# Designing an antibody Fv against a Bacteroidales ribbon-helix-helix antitoxin

Target, a ribbon-helix-helix domain antitoxin from Bacteroidales (residues unprefixed): MQDVAAYRAKILQVLTEAKDANGSPRLTDRQARGLVENLSDQELEDGMLFNSPEEVAELLLESGLA

Starting Fv (heavy chain H: and light chain L:, each numbered sequentially): VH: QVQLKESGPGLVQPSQTLSLTCTVSGFSLTERGVNWVRQATGRGLEWMGGVYSKGRTLYNSALKSRLTITRDTSKSQVFLKMHSLQSEDTATYYCARFNLIGDPSDPNRDAWGQGTTVTVSS VL: DIQMTQSPASLSASLGETVTIECRASEDILDFLAWYQQKPGKSPQLLIYNADTLETGVPSRFSGSGSGTQYSLKINSLQSEDVASYFCQHFFVRPVTFGGGTKLELK

Folding the sequences together gives this model.
Amino acid sequence: MQDVAAYRAKILQVLTEAKDANGSPRLTDRQARGLVENLSDQELEDGMLFNSPEEVAELLLESGLA
Amino acid sequence: QVQLKESGPGLVQPSQTLSLTCTVSGFSLTERGVNWVRQATGRGLEWMGGVYSKGRTLYNSALKSRLTITRDTSKSQVFLKMHSLQSEDTATYYCARFNLIGDPSDPNRDAWGQGTTVTVSS
Amino acid sequence: DIQMTQSPASLSASLGETVTIECRASEDILDFLAWYQQKPGKSPQLLIYNADTLETGVPSRFSGSGSGTQYSLKINSLQSEDVASYFCQHFFVRPVTFGGGTKLELK
């Protein structure tokens, strides 16, 4: 069984720790949770063998899709 | 300094294929994505799609069946090809770089080209 | 897709007045909202991102507010250079979508 919950939690952690050029958070906690929750468990399962949590977070920050 | 510039034909005929080029400078296409947005009278601004730093392409579902976006990173160019043009495709076409969430290595939030007007004659 | 409904479509106001432009999203966009100014013949220019944060160089007479599905752009003490069209845009999910625009004119 893949641990999608742990993968999702790591993506969320990367998003909440992301800072802008001034050192301020790039996202509120609500925004970070919203971006991660918009990804289905199936999308995460399909991608987790090929993408690190950091890679998924960067895609969300750039494109809004994983 | 970040700049984007669209180029291509100003006049095309119905059913033909539109081919546009966005030439960028001041950043690498491997570092930031580029989006295509068009603006037609009566329909406002419409996001068409984009190609992003890792090479993934995304499309507006309404246009996906006839739209292809590609890039040549060594030439700093992004391409738009759209088939089966009709009169409602008459618009100004922009390429744009979005950074609205903010990247710590880049203080700019967005940059838009000046746009290129495409008229689909009847 | 998330629809953005913008009002009014056009607005006439005098120098020094305060004007407000509204933008409604069809679902919660979590403050992933930007405001743009577009002058005739020019490309859009970013004014505000994250609903209420001014882009660098934007005069403080511009402000954004709102949350959830309801957002506003406010221009205090209207100046002649503020004559333009204004657009809201969400950037929560793809496709990103824009409001229909508000054309601002001087009386």

All structures and outcomes here are computed, and none comes from an assay.

## 1. L:R94H

Is L:R94H likely to strengthen binding?

Prediction: No, it is probably neutral. In CDR-L3, L:R94 lies against S63 and L65. Histidine gives up L65 but hydrogen-bonds to the S63 backbone, perhaps an even trade. The starting design remains the current lead.

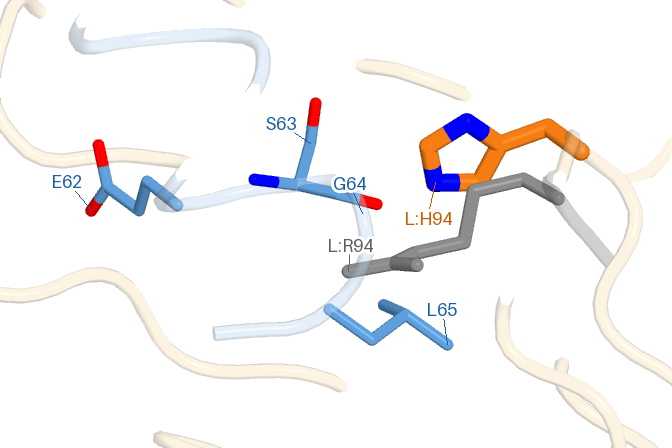
L:R94H near S63 and L65, with the old side chain gray, the new one orange and target residues blue. Here and below, any dashes link polar atoms that lie close in one sampled model; the text goes by what most predictions agree on, which may be fewer bonds.

## 2. H:G33A

Is the H:G33A mutant expected to have less affinity than the current lead?

Prediction: No, about the same. The backbone of H:G33, in CDR-H1, hydrogen-bonds to E62, whereas alanine only grazes that residue. The bond seems dispensable, but the added methyl earns nothing, so glycine stays.

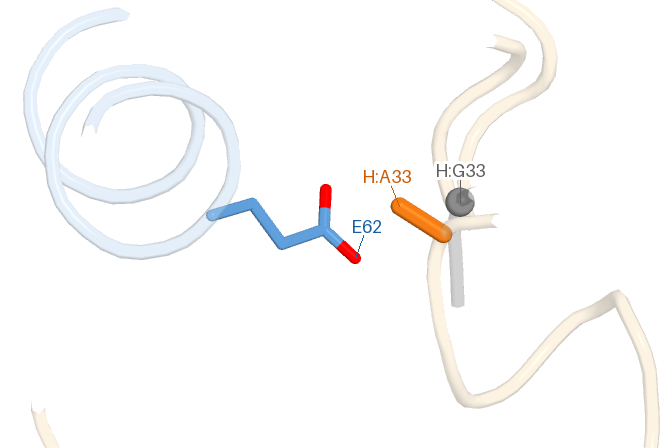
H:G33A beside target E62.

## 3. H:P104D

A quick check on H:P104D: gain, loss or wash?

Prediction: A wash. H:P104, in CDR-H3, rests on R26. Aspartate could in principle pair with a basic residue, yet it forms no salt bridge and merely brushes K19, D20 and A21. The mutation is dropped.

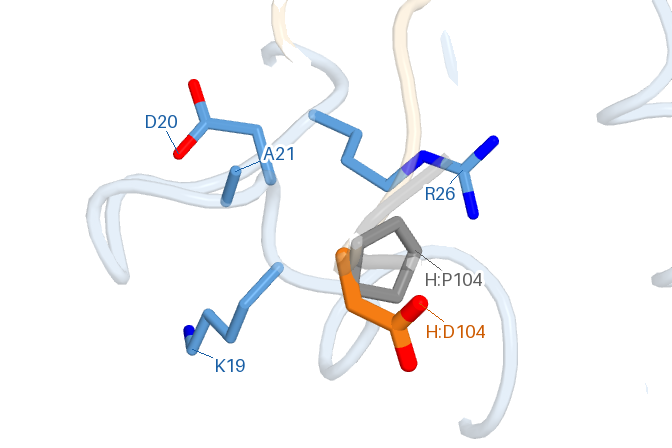
H:P104D with target K19, D20, A21 and R26.

## 4. L:R94K

Where should L:R94K rank against the current lead in predicted binding?

Prediction: Level with it. Lysine keeps the positive charge and the L65 contact but leaves S63. Together with the histidine result, this suggests that arginine does nothing unique here at this stage. The current lead is unchanged.

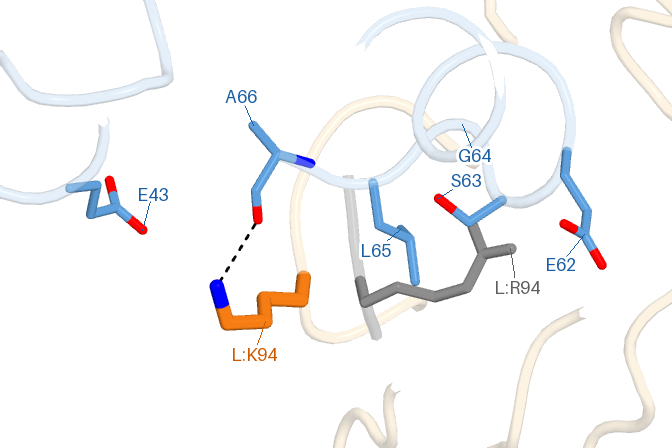
L:R94K with target E43 and E62 through A66.

## 5. H:I101V

Is H:I101V expected to hold the target as well as the current lead does?

Prediction: Yes, about as well. H:I101, in CDR-H3, sits against R26, L27 and L61. Valine keeps both leucines and trades R26 for L65. A smaller branched hydrocarbon apparently suits this greasy patch too, though without an advantage, so isoleucine stays.

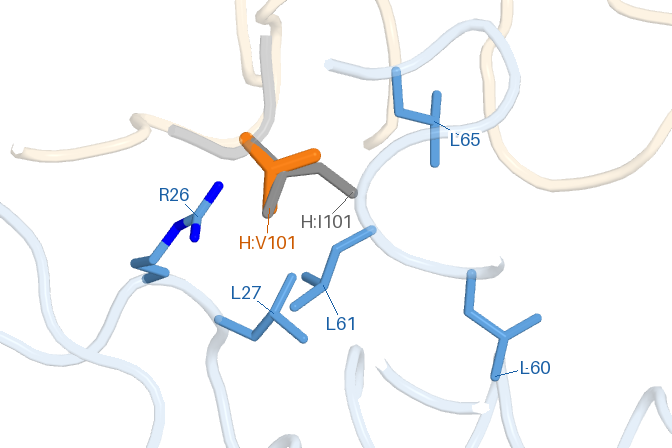
H:I101V among target R26, L27, L61 and L65.

## 6. L:V93D

Would L:V93D be predicted to bind more weakly or more strongly?

Prediction: More strongly, most likely. Valine and aspartate both lie against N38, so the telling changes are next door in CDR-L3. The L:F92 backbone gains a hydrogen bond to N38, and L:R94 forms a salt bridge with E43. Farther off, L:L30 leaves G34 and H:P104 meets D20.

Aspartate may suit the polar surroundings better and settle the loop into a more favorable position. This mutant becomes the current lead.

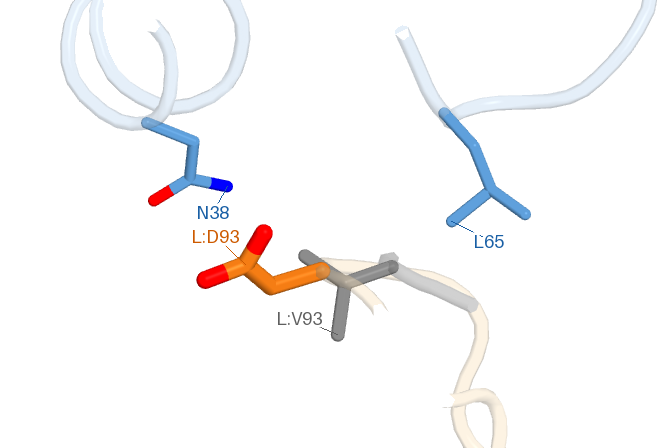
L:V93D with target N38 and L65.

## 7. H:E31D, H:R56L and L:D93V

Are H:E31D, H:R56L and L:D93V together likely to strengthen binding?

Prediction: No, they probably weaken it. Either acid at H:31, in CDR-H1, scarcely reaches E62. Leucine at H:56, in CDR-H2, lies on L59 as arginine did. Valine at L:93 still touches N38, but the L:F92 hydrogen bond to N38 disappears.

Undoing the previous gain is the natural suspect, although the heavy-chain mutations may contribute. None is kept.

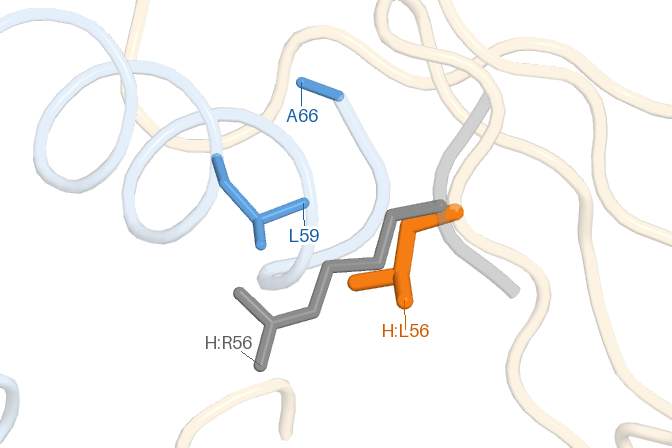
H:R56L with target L59 and A66.

## 8. H:P104V, L:L30T and L:D31H

Is a mutant carrying H:P104V, L:L30T and L:D31H expected to have less affinity than the current lead?

Prediction: Yes, far less. In the current lead, H:P104 touches D20. In CDR-L1, L:L30 lies along the helix at R30 and Q31, its backbone hydrogen-bonding to Q31, while L:D31 hardly makes contact.

The mutant cannot be placed reliably on the target, so there are no new contacts to read. Shortening the leucine could cost packing, but no single mutation can be blamed. All are discarded.

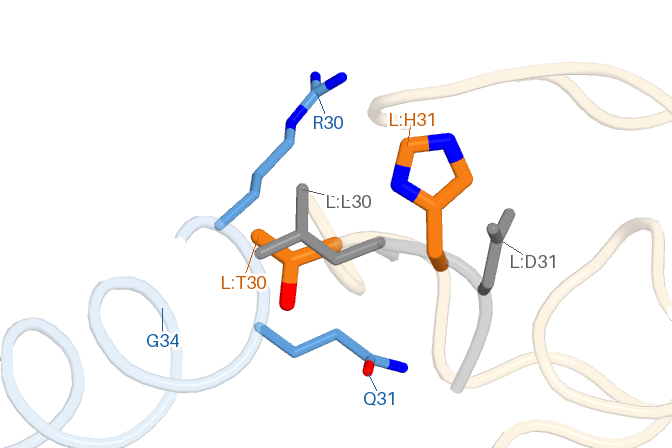
L:L30T and L:D31H with target R30, Q31 and G34.

## 9. H:E31S

What about H:E31S: gain, loss or wash?

Prediction: A wash. H:E31 only skims E62, and serine makes no lasting contact. Removing an acid near another acid might relieve repulsion, but this position seems too peripheral to matter. Glutamate stays.

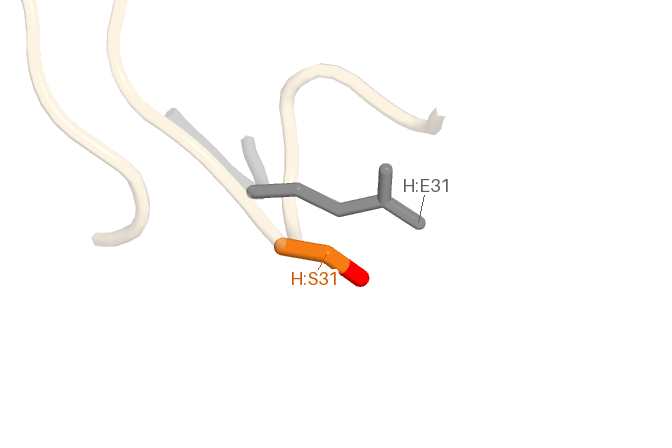
H:E31S, with no target residue close enough to be drawn.

## 10. H:L58R

How should H:L58R rank against the current lead in predicted binding?

Prediction: Level with it. H:L58, in CDR-H2, contacts L65. Arginine instead lies against A66 and hydrogen-bonds to its backbone. The new polar contact may just repay the lost hydrophobic one, and leucine is retained.

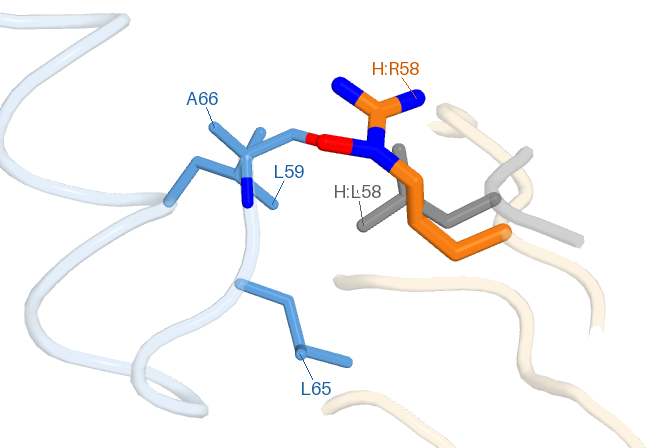
H:L58R with target L59, L65 and A66.

## 11. H:Y52Q, H:R56N and H:G102P

With H:Y52Q, H:R56N and H:G102P, is the Fv expected to hold the target as well as before?

Prediction: Yes, and even better. CDR-H2 actually gives up some contact: glutamine at H:52 keeps L59 but loses tyrosine's contact with S63, and asparagine at H:56 largely withdraws from L59.

CDR-H3 draws closer. H:G102 had only faint contact with R26 in the current lead, whereas the backbones of H:P102 and H:I101 now hydrogen-bond to it, and H:P104 rests against it. Proline restricts backbone motion and may hold the loop in a shape that suits R26, but the mutations were not tried separately. All three enter the current lead.

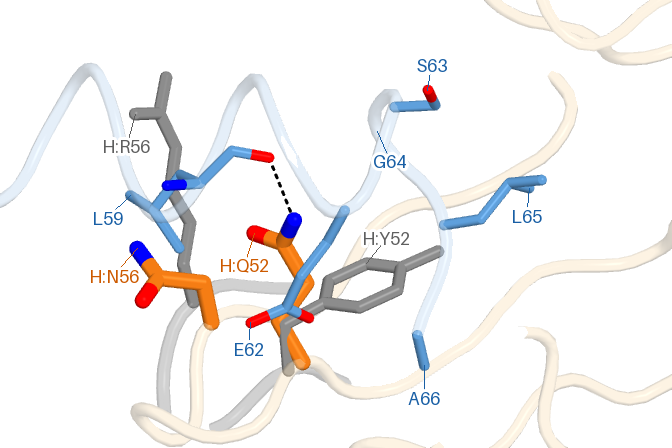
H:Y52Q and H:R56N with target L59 and E62 through A66.

## 12. H:I101T

Would H:I101T be predicted to bind more weakly or more strongly?

Prediction: More weakly, most likely. Threonine loses isoleucine's backbone hydrogen bond to R26 and keeps only slight contact with L27 and L61. Valine, nearly the same shape, was tolerated in an earlier background, so the likelier problem is a hydroxyl facing leucines. Isoleucine stays.

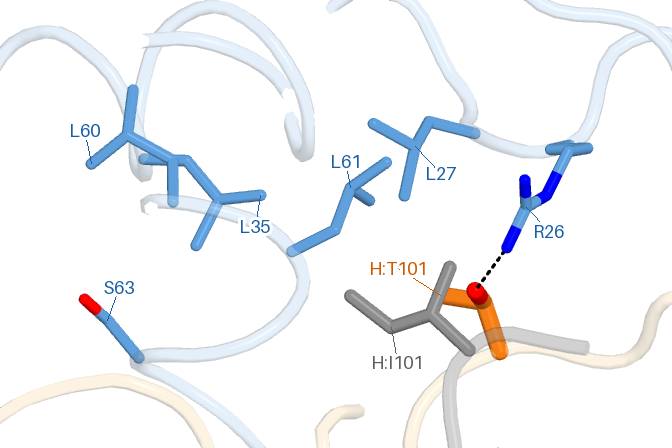
H:I101T with target R26, L27, L35 and L61.

## 13. H:I101Q, L:N50L and L:D93Q

Is the combination of H:I101Q, L:N50L and L:D93Q likely to strengthen binding?

Prediction: No, it probably weakens it. Glutamine at H:101, like threonine, pulls away from R26, L27 and L61. Leucine at L:50, in CDR-L2, cannot make asparagine's hydrogen bond to Q31. Backbone bonds from H:P102 to R26 and from H:S53 to E62 also vanish.

L:Q93 does hydrogen-bond to N38, and H:D103 reaches D20 and A21, apparently without compensating. A polar residue at H:101 is a plausible cause, though not an isolated one. The set is dropped.

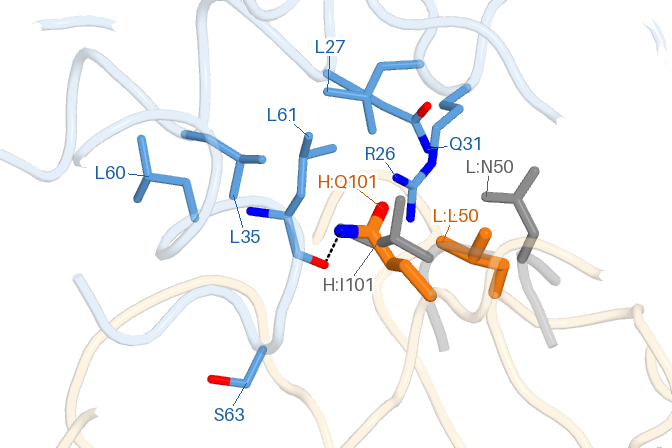
H:I101Q and L:N50L with target R26, L27, Q31 and L61.

## 14. L:R94Y

Is the L:R94Y mutant expected to have less affinity than the current lead?

Prediction: Yes, less. L:R94 now pairs with E43, while tyrosine just grazes S63, L65 and A66. The loop's contacts shift too: L:F92 loses its hydrogen bond to N38, although L:D93 gains one.

Histidine and lysine were neutral before the salt bridge appeared, so the cost may reflect the lost charge pair in this background, or a bulky ring disturbing the loop. Arginine stays.

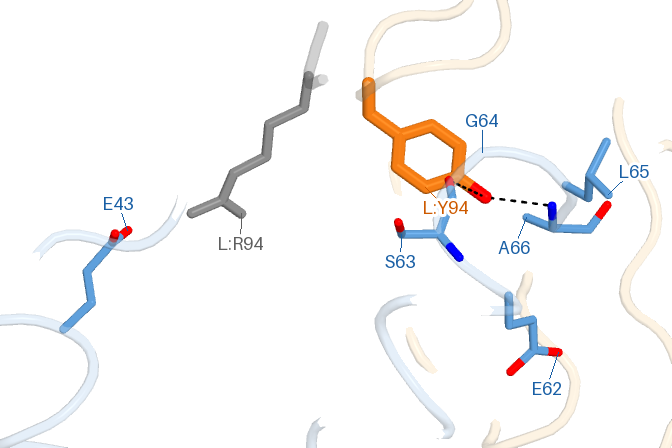
L:R94Y with target E43 and E62 through A66.

## 15. H:K54L

And H:K54L: gain, loss or wash?

Prediction: A wash. H:K54, in CDR-H2, forms a salt bridge with E58 and leans on L59. Leucine keeps L59 and adds E55, while H:Q52 gains a hydrogen bond to the L65 backbone and L:F91 meets S63. These contacts may offset the lost bridge. Lysine is retained.

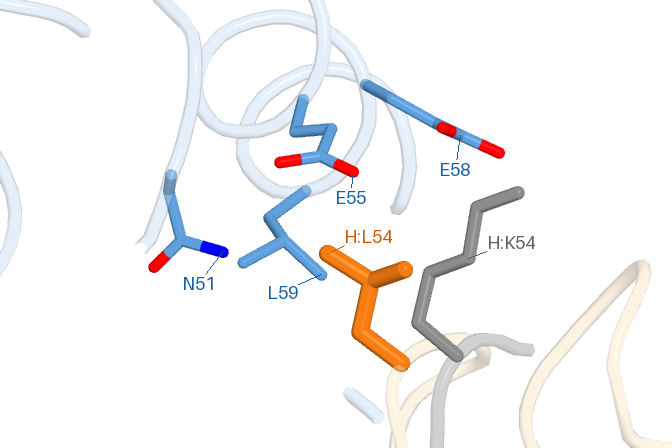
H:K54L with target E55, E58 and L59.

## 16. L:F91Y

Where should L:F91Y rank against the current lead in predicted binding?

Prediction: Above it. L:F91, in CDR-L3, sits at the margin of S63 and L65. Tyrosine presses against L65, and its backbone hydrogen-bonds to S63 and to the backbone of G64. Since these bonds use the main chain, the added hydroxyl probably helps indirectly, by changing how the loop meets the target's tail. The mutation is kept.

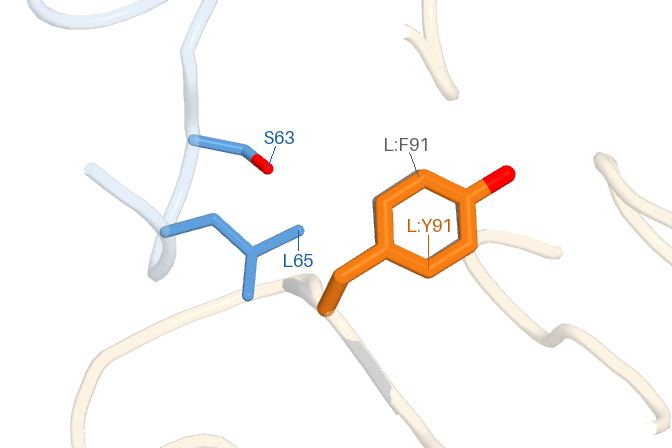
L:F91Y with target S63 and L65.

## What this target wants from a binder

The best design is the last mutant, which carries H:Y52Q, H:R56N, H:G102P, L:F91Y and L:V93D and is predicted to bind far better than the starting Fv.

Final sequence: VH: QVQLKESGPGLVQPSQTLSLTCTVSGFSLTERGVNWVRQATGRGLEWMGGVQSKGNTLYNSALKSRLTITRDTSKSQVFLKMHSLQSEDTATYYCARFNLIPDPSDPNRDAWGQGTTVTVSS VL: DIQMTQSPASLSASLGETVTIECRASEDILDFLAWYQQKPGKSPQLLIYNADTLETGVPSRFSGSGSGTQYSLKINSLQSEDVASYFCQHYFDRPVTFGGGTKLELK

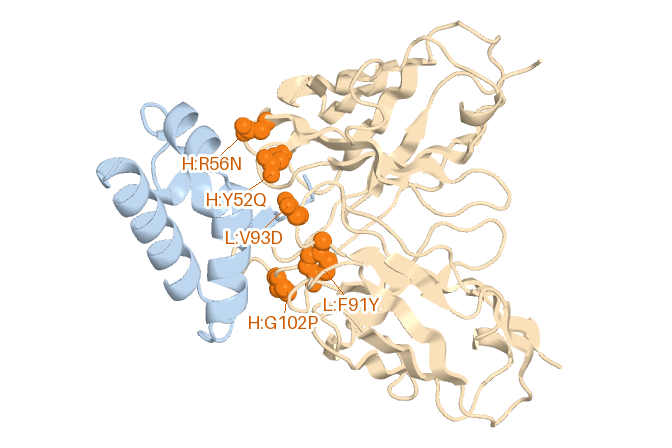
The final complex, with the target pale blue, the binder pale orange and side chains that differ from the start shown as orange spheres.

The predictions favor a branched hydrophobic residue at H:101, against L27 and L61, with the CDR-H3 backbone bonded to R26. Proline at H:102 fits that arrangement, although its benefit is seen only alongside H:Y52Q and H:R56N.

In CDR-L3, they favor tyrosine at L:91 and aspartate at L:93, both apparently acting through the loop's backbone bonds to S63, G64 and N38. Arginine is the safest choice at L:94, though in the final model it contacts G64 and its bridge to E43 is absent.

The remaining modelled contacts are worth preserving, even if most were never tested alone. Nonpolar H:F98, H:L100 and L:V96 gather around L65, while L:L30, L:F32 and L:F92 cover the helix from R30 to N38. Polar partners complete the fit: L:D28 with R30, L:N50 with Q31 and H:S53 with E62.

The predictions argue against polar side chains at H:101, tyrosine at L:94, a return to valine at L:93, and the combination of H:P104V, L:L30T and L:D31H. H:31, H:54 and H:58 tolerate the single mutations tried, a reminder that making a hydrogen bond or breaking a salt bridge need not change predicted binding.